# Tuning a minibinder against an actinomycete N-acetyltransferase

A phenylalanine on a target helix is the landmark of this site, offering an aromatic surface next to a strand with backbone available for pairing. The target is an N-acetyltransferase from Actinomycetes, and the binder has 91 residues. All structures and binding effects here are computed predictions, not measurements.

Target sequence: MSAGGGTEEIRVRQDEVAGRFEILVDDVVAGFADYRDAPGVRTFPHTVVSSEFGGRGLAGRMIGEALRVTKDAGLRVNPECSFVAGYITKNPDSADLA

Starting binder: PLSLIDLYLEFSPENREEFLRIVREHFRAKGMSDREIDRHIEAFLAGAELVERLKLPPGFVPVNGEDEGRSEEEVRGMDRLAREIYRRVNQ

A model of the two together, with the target as the first chain:
């Protein structure tokens, strides 16, 4: 068990109203990936991260969870974002391509 | 905090040229080849276009494969560079 107050809490959430996935570090939004839905398809046009939080693998962690949620929802993915496309190439089972 | 892209976008066209010269100088000092520097500048400028077009919040930048594997030390180094360029360009 860690000894106390230096441990960061990292989590991913979906904001369905805004149409984006967010990754948070200690409740501060550190990155997000917008999406738009069409019948059967979720399109991810861009992935962004706060430069302050760069270099921690947060984008990969966020996209991995976003794709898992999207696949569980029965949606195929249109990866307009090159980062998302690259992620799927490295992890072929993470998404069903549109 | 402002990203390097945010600082670039605040500059006049003349100061943007100086900004890019300083960035190239920085990468050359780290031993990066001219070809690699060109790729980084192209990616940087593409990112700046997206920041403006999408009106991203301050400090948020588009992600590509180049961010994968970067250390916190490298990120801190870029932040220091951004502040140094700001001082040099604003005199």
């Amino acid at each position: 068990m860690s000894a106390g107050g230096g441990t960061e809490e990292i989590r991913v959430r979906q904001d369905e109203v805004a149409g984006r996935f967010e990754i948070l570090v200690d409740d501060v939004v550190a990155g997000f990936a917008d999406y738009r839905d069409a019948p059967g398809v979720r399109t991810f046009p861009h992935t962004v991260v706060s430069s302050e939080f760069g270099g921690r693998g947060l984008a990969g962690r966020m996209i991995g969870e976003a794709l898992r949620v999207t696949k569980d929802a029965g949606l195929r993915v249109n990866p307009e974002c090159s980062f998302v496309a690259g992620y799927i190439t490295k992890n072929p089972d993470s998404a069903d391509l549109a | 905090p402002l990203s390097l892209i945010d600082l670039y976008l605040e500059f006049s066209p003349e100061n943007r040229e100086e900004f890019l010269r300083i960035v190239r100088e920085h990468f050359r000092a780290k031993g990066m080849s001219d070809r690699e520097i060109d790729r980084h500048i192209e990616a940087f400028l593409a990112g700046a276009e997206l920041v403006e077009r999408l009106k991203l919040p301050p400090g948020f930048v588009p992600v590509n494969g180049e961010d994968e594997g970067r250390s916190e030390e490298e990120v801190r180094g870029m932040d220091r560079l951004a502040r140094e360029i700001y001082r040099r360009v604003n005199q």

Binder Gly59, Val61 and Val63 make backbone hydrogen bonds with target Ser51, Val49 and Thr47, respectively, and Val63 also reaches that phenylalanine, Phe83. Binder helices contact target His46 and the loop around Gly54.

Each step modifies the template, meaning the best design so far. Replaced residues always belong to the binder, and their contact partners to the target.

## Step 1: p.Ser3Gln and p.Val75Leu

Ser3 grazes Ser51, while helical Val75 rests on Gly54. Predicted binding is far weaker, so the template stays. The variant has no reliable placement, leaving no contacts to show which replacement is responsible.

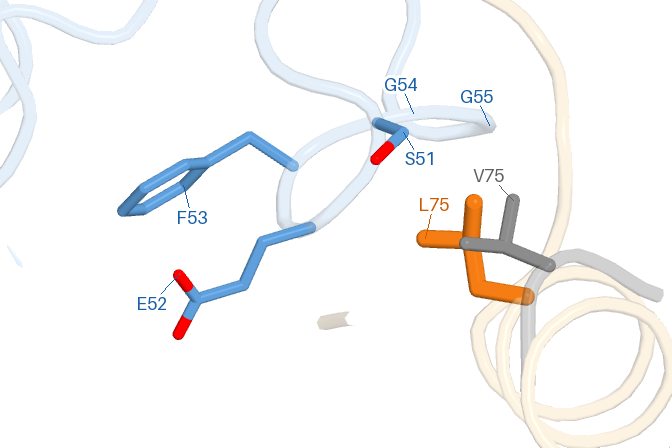
The p.Val75Leu variant overlaid on the earlier pose, with the old side chain gray, the new one orange and target Ser51 through Gly55 blue. Only one of the repeated predictions is pictured each time, with dashes for its possible hydrogen bonds; the discussion ignores those that don't recur across predictions.

## Step 2: p.Leu54Thr and p.Pro62Ala

Leu54, in the third helix, lies against His46, and strand residue Pro62 skims Thr47 and Val48. The pair is far inferior by the score, with no dependable bound structure. Threonine may cover the histidine ring poorly, or losing proline may loosen the strand.

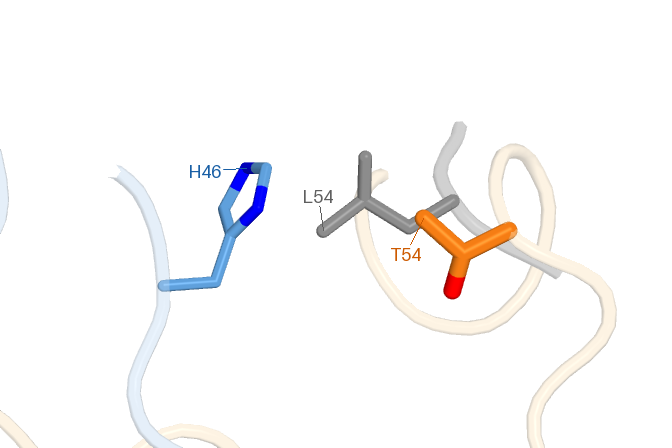
Replacement p.Leu54Thr beside target His46.

## Step 3: p.Ser3Asn, p.Val51Ala and p.Gly69Asp

Ser3 only brushes Ser51, while helical Val51 and loop residue Gly69 have no lasting partners. The modelled interaction gets stronger, and all three replacements enter the template. Asn3 now sits against Ser51 and hydrogen-bonds to it, whereas Ala51 and Asp69 make no steady contact. The amide's longer reach plausibly helps, though it is not tested alone.

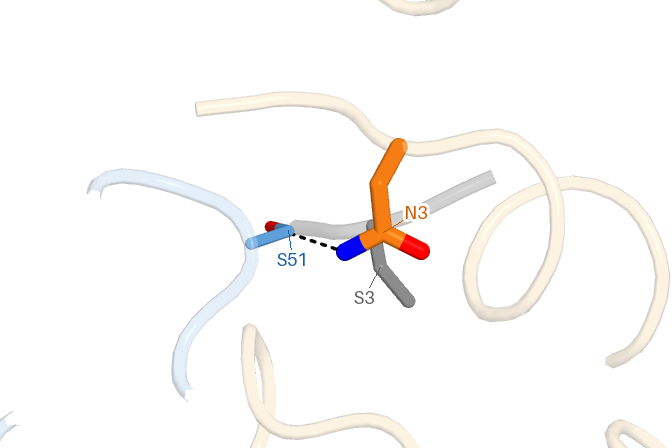
Replacement p.Ser3Asn beside target Ser51.

## Step 4: p.Asn3Ser and p.Glu72Ser

Asn3 hydrogen-bonds to Ser51, and Glu72, in the fourth helix, leans on Arg56. Predicted binding is weaker, and neither change is kept. Ser3 scarcely reaches Ser51, and Ser72 merely grazes Gly55. Both shorter side chains give up contacts, so either could account for the decline.

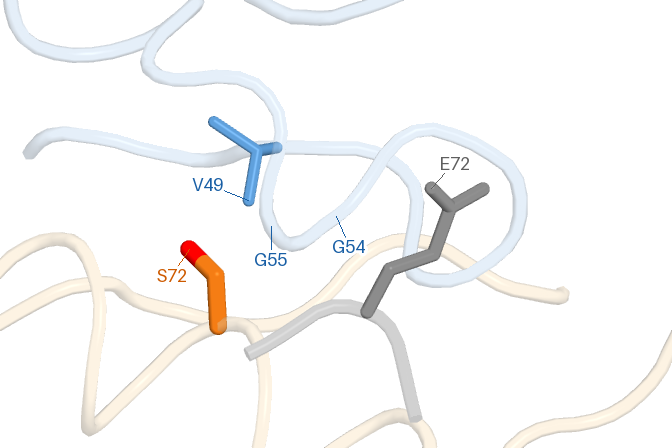
Replacement p.Glu72Ser near target Val49, Gly54 and Gly55, with the old binder overlaid on the new pose.

## Step 5: p.Asn3Asp, p.Pro62Ile and p.Val63Ile

Asn3 bonds to Ser51, Pro62 skims the target strand, and Val63 nestles among Thr47, Val48, Val49, Ala59 and Phe83. This variant is far inferior by the score and cannot be placed confidently. Isoleucine might crowd valine's niche, but the new charge and lost proline are also suspects.

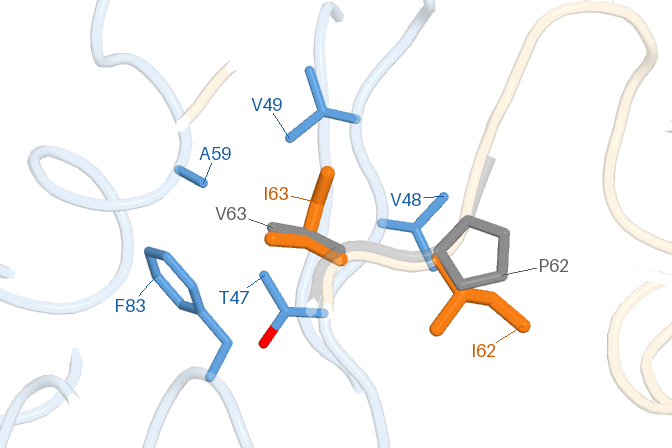
Replacements p.Val63Ile and p.Pro62Ile with target Thr47 through Val49, Ala59 and Phe83.

## Step 6: p.Leu54Pro, p.Glu68Asp and p.Arg70Lys

Leu54 covers His46, and Arg70 brushes Gly55. Loop residue Glu68, originally salt-bridged to Lys90, lies against Ala59 and Phe83 in this template. The modelled interaction gets much weaker, and no convincing complex emerges. Proline probably disturbs the helix, although the loop replacements may contribute.

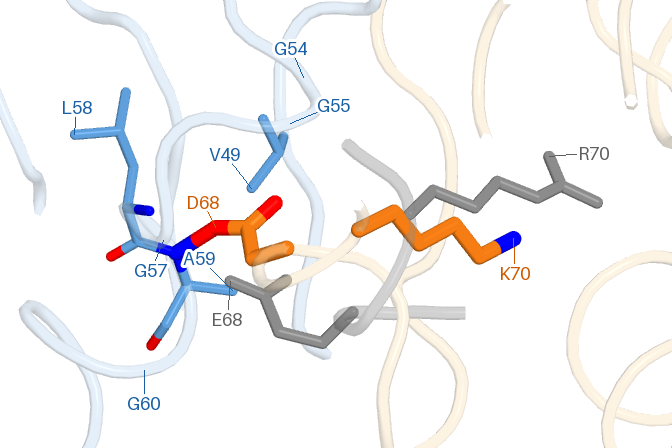
Replacements p.Glu68Asp and p.Arg70Lys near target Val49, Gly55 and Ala59.

## Step 7: p.Val61Phe and p.Gly65Ile

Both original residues hydrogen-bond through their backbones, Val61 to Val49 and Gly65 to Ser82. Predicted binding is much weaker. The bound arrangement becomes uncertain, perhaps because added bulk keeps the binder's backbone from approaching closely.

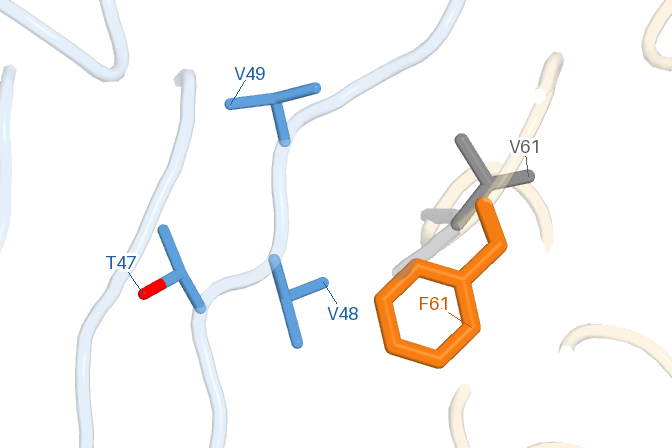
The p.Val61Phe variant overlaid on the earlier pose beside target Thr47, Val48 and Val49.

## Step 8: p.Leu54Gln, p.Gly59Tyr and p.Glu68Asp

Leu54 contacts His46, Gly59 pairs with the Ser51 backbone, and Glu68 meets Ala59 and Phe83. By the score, the result is far inferior, and its docking is unresolved. Tyrosine may not fit the strand entrance, while the other replacements could sacrifice nonpolar contact.

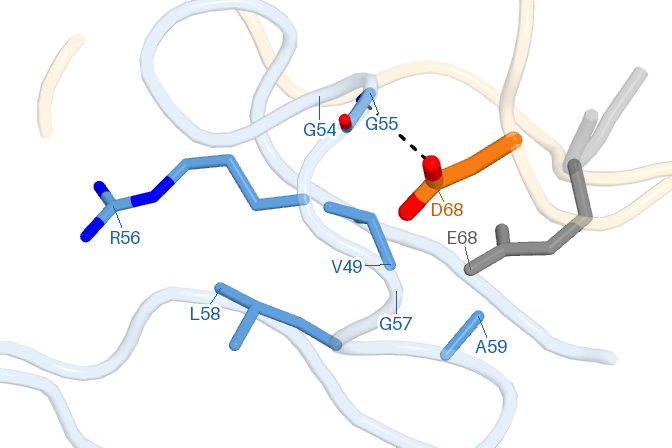
Replacement p.Glu68Asp near target Val49 and Gly54 through Ala59.

## Step 9: p.Phe60Asp and p.Asn64Arg

Strand residue Phe60 spreads over Phe32, Val48, Val49 and Ser50, while Asn64 lightly touches Ser82 and Phe83. The modelled interaction gets far weaker. Asp60 retains only Val48, Arg64 remains peripheral, and binder Val61 gains contact with Ser51. Swapping a ring for a carboxylate on this largely hydrophobic patch is the likely cost.

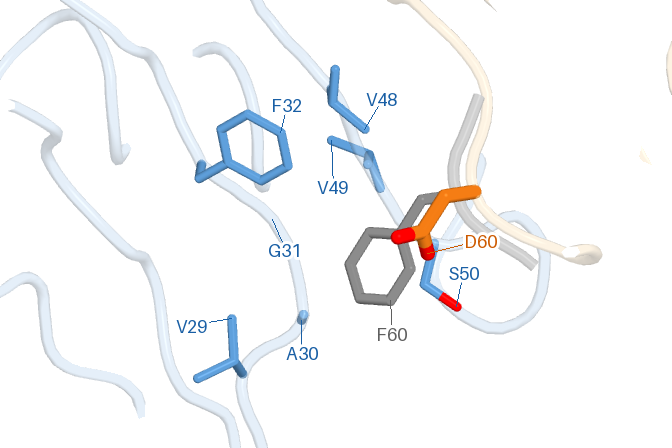
Replacement p.Phe60Asp facing target Val29 through Phe32 and Val48 through Ser50.

## Step 10: p.Gly59Thr and p.Arg70Tyr

Gly59 hydrogen-bonds to Ser51, and Arg70 hardly reaches Gly55. Predicted binding is far weaker, with no trustworthy pose. Together with step 8, this suggests that position 59 needs glycine's small size or flexibility, though neither step isolates it.

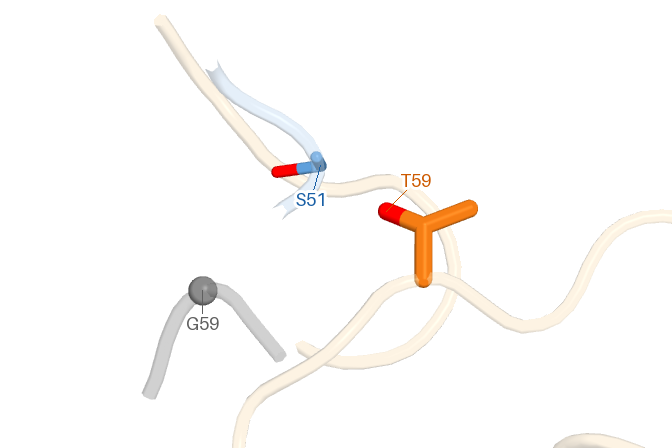
The p.Gly59Thr variant overlaid on the earlier pose beside target Ser51.

## Step 11: p.Val63Lys and p.Val75Ile

Val63 sits between the target strand and Phe83, and Val75 touches Gly54. The variant proves far inferior by the score. Lys63 keeps the Thr47 backbone bond but loses Val48, Ile75 has no steady partner, and binder Glu72 leaves Arg56. Placing a charge in nonpolar surroundings probably adds to these losses.

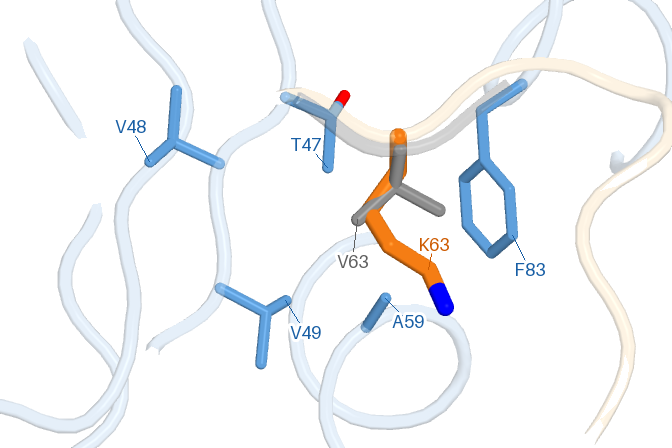
Replacement p.Val63Lys among target Thr47 through Val49, Ala59 and Phe83.

## Step 12: p.Glu68Ile and p.Gly77Ala

Glu68 rests on Ala59 and Phe83, while helical Gly77 has no regular partner. Predicted binding is stronger, making this the new template. Ile68 lies along Phe83, Gly86 and Lys90, although binder Phe60 loses Val49 and Glu72 loses Arg56. A hydrophobic side chain seems to suit this helix face. Ala77 makes no steady contact but may stabilize its own helix.

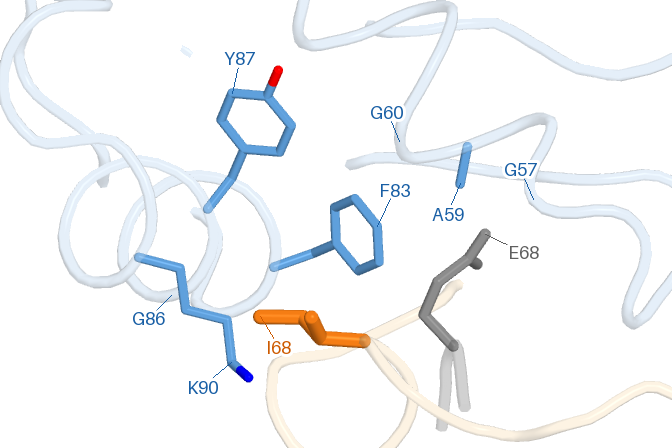
Replacement p.Glu68Ile near target Ala59, Phe83, Gly86, Tyr87 and Lys90.

## Step 13: p.Asn3Thr, p.Val61Glu and p.Val63Tyr

Asn3 bonds to Ser51, while Val61 and Val63 pair with Val49 and Thr47. The modelled interaction gets much weaker, and the binder finds no clear position. Glutamate favors strands less than valine does, and tyrosine may overfill the space beside Phe83.

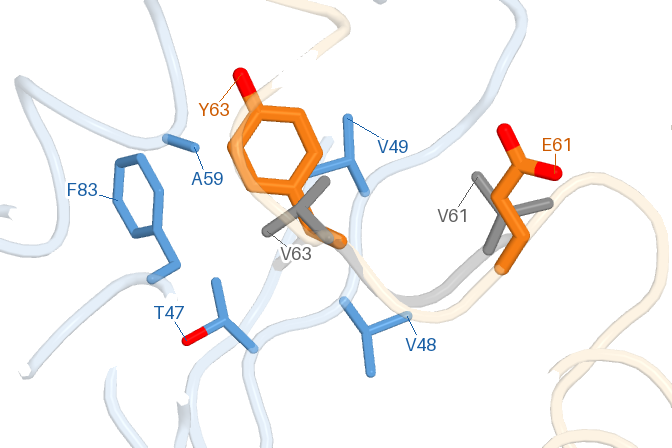
Replacements p.Val63Tyr and p.Val61Glu with target Thr47 through Val49, Ala59 and Phe83.

## Step 14: p.Leu54Val, p.Glu72Gln and p.Val75Thr

These helical residues contact His46, Gly55 and Gly54, respectively. Predicted binding is far weaker. Yet Gln72 and Thr75 both gain hydrogen bonds to the Gly55 backbone, and Gln72 reaches Arg56. Val54 almost loses His46, so that packing may matter more than the added polar bonds, which must compete with water.

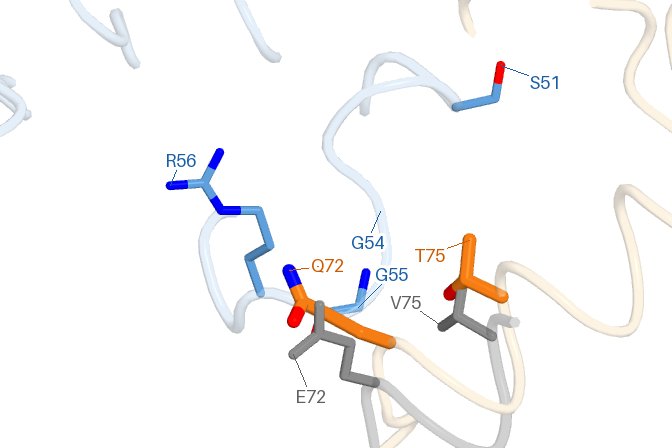
Replacements p.Glu72Gln and p.Val75Thr beside target Ser51, Gly54, Gly55 and Arg56.

## Step 15: p.Asn3Gly, p.Gly65Ala and p.Val75Tyr

Asn3 bonds to Ser51, Gly65 bonds to Ser82, and Val75 meets Gly54. Predicted binding is essentially unchanged, so the template stays. Gly3 loses contact, and binder Ile68 leaves Lys90. However, Ala65 adds packing against Ser82, Tyr75 spans Ser51, Gly54 and Gly55, and binder Glu72 and Arg76 engage Arg56 and Ser51, respectively. Gains and losses may cancel.

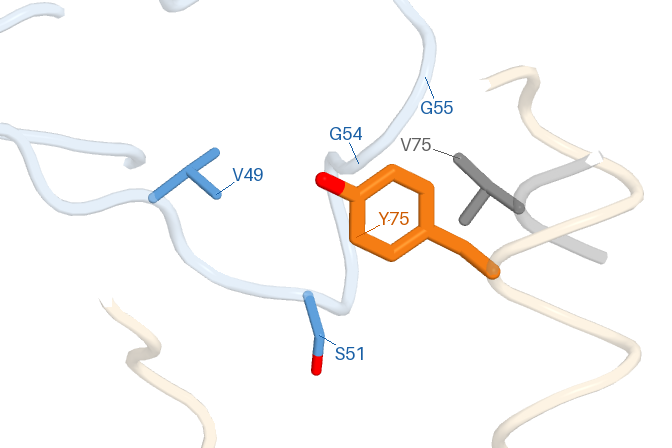
Replacement p.Val75Tyr near target Val49, Ser51, Gly54 and Gly55.

## Step 16: p.Glu66Leu and p.Ser71Thr

In the binder's loop, Glu66 has no steady partner and Ser71 grazes Gly55. The pair is superior by the score and joins the template. Neither new residue holds a target contact, but binder Asp67 now meets Phe83 and Ile68 adds Tyr87. The benefit may be indirect, through a reshaped loop.

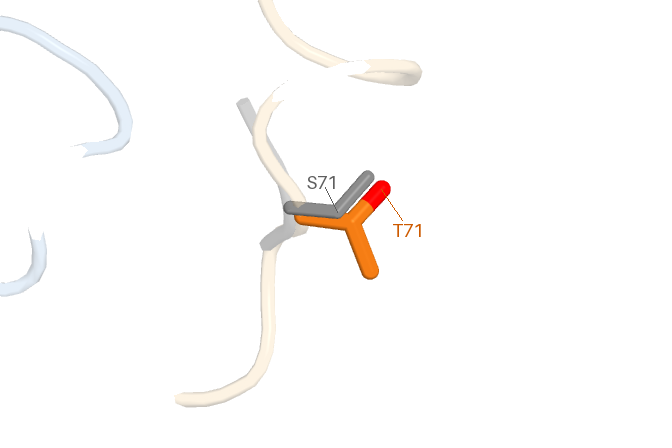
Replacement p.Ser71Thr, with no target residue near enough to draw.

## Step 17: p.Leu50Tyr, p.Val61Glu and p.Ile68Met

Leu50 touches His46, Val61 pairs with Val49, and Ile68 covers Phe83, Gly86, Tyr87 and Lys90. The modelled interaction gets far weaker, with no credible pose. Glu61, shared with step 13, is a suspect, but either other replacement could disrupt packing.

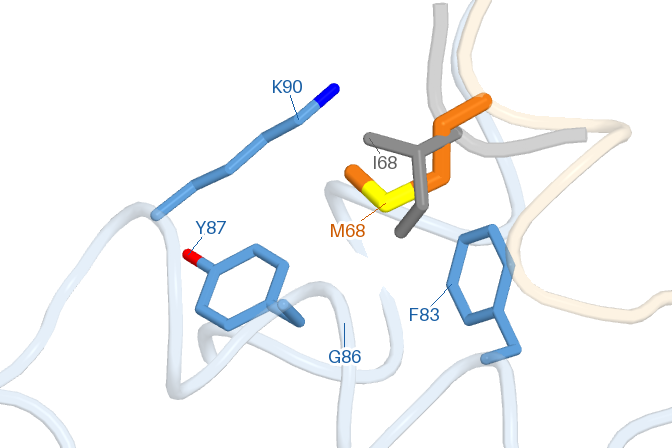
Replacement p.Ile68Met facing target Phe83, Gly86, Tyr87 and Lys90.

## Step 18: p.Leu54Lys and p.Asp67Ile

Leu54 lies against His46, and Asp67 against Phe83. This variant is far inferior by the score, and its placement is uncertain. Every variant lacking Leu54 fares badly, suggesting that leucine's shape suits His46, though other replacements always accompany its loss.

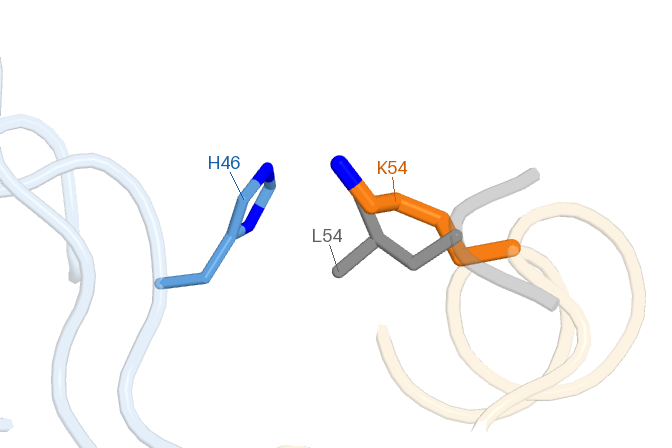
Replacement p.Leu54Lys beside target His46.

## The resulting design and what the target wants

The best design comes from step 16, and its predicted binding is far stronger than the starting binder's, with a confidently modelled interface. It carries p.Ser3Asn, p.Val51Ala, p.Glu66Leu, p.Glu68Ile, p.Gly69Asp, p.Ser71Thr and p.Gly77Ala.

Final binder: PLNLIDLYLEFSPENREEFLRIVREHFRAKGMSDREIDRHIEAFLAGAELAERLKLPPGFVPVNGLDIDRTEEEVRAMDRLAREIYRRVNQ

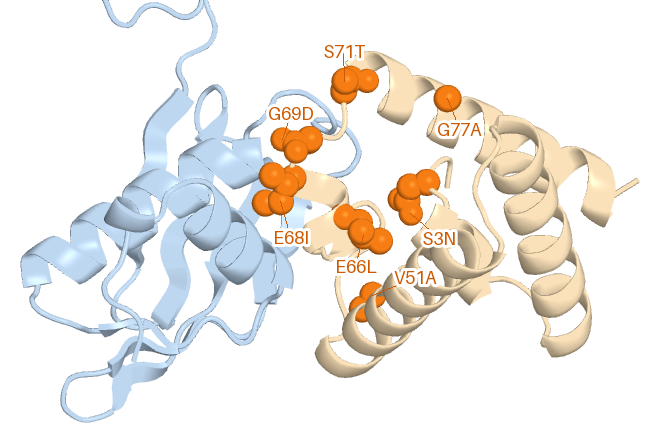
The final complex, with the target pale blue, the binder pale orange and side chains that differ from the start as orange spheres.

The predictions favor backbone pairing with target Thr47, Val49 and Ser51, supplied by flexible Gly59 and compact, nonpolar Val61 and Val63. Around it, they favor aromatic Phe60 over target Val48, Leu50 and Leu54 against target His46, and hydrophobic Ile68 along the helix bearing Phe83.

At the edges, the preferred model has binder Asn3 bonded to target Ser51, a small residue at 65 bonded to target Ser82, and Asp69 salt-bridged to target Lys90. Asn3 appears dispensable when other contacts compensate.

Because replacements come in groups, these individual preferences remain inferences. The predictions argue against charges at binder positions 60, 61 and 63, extra bulk at 59 or 63, and trading Leu54 for additional hydrogen bonds elsewhere.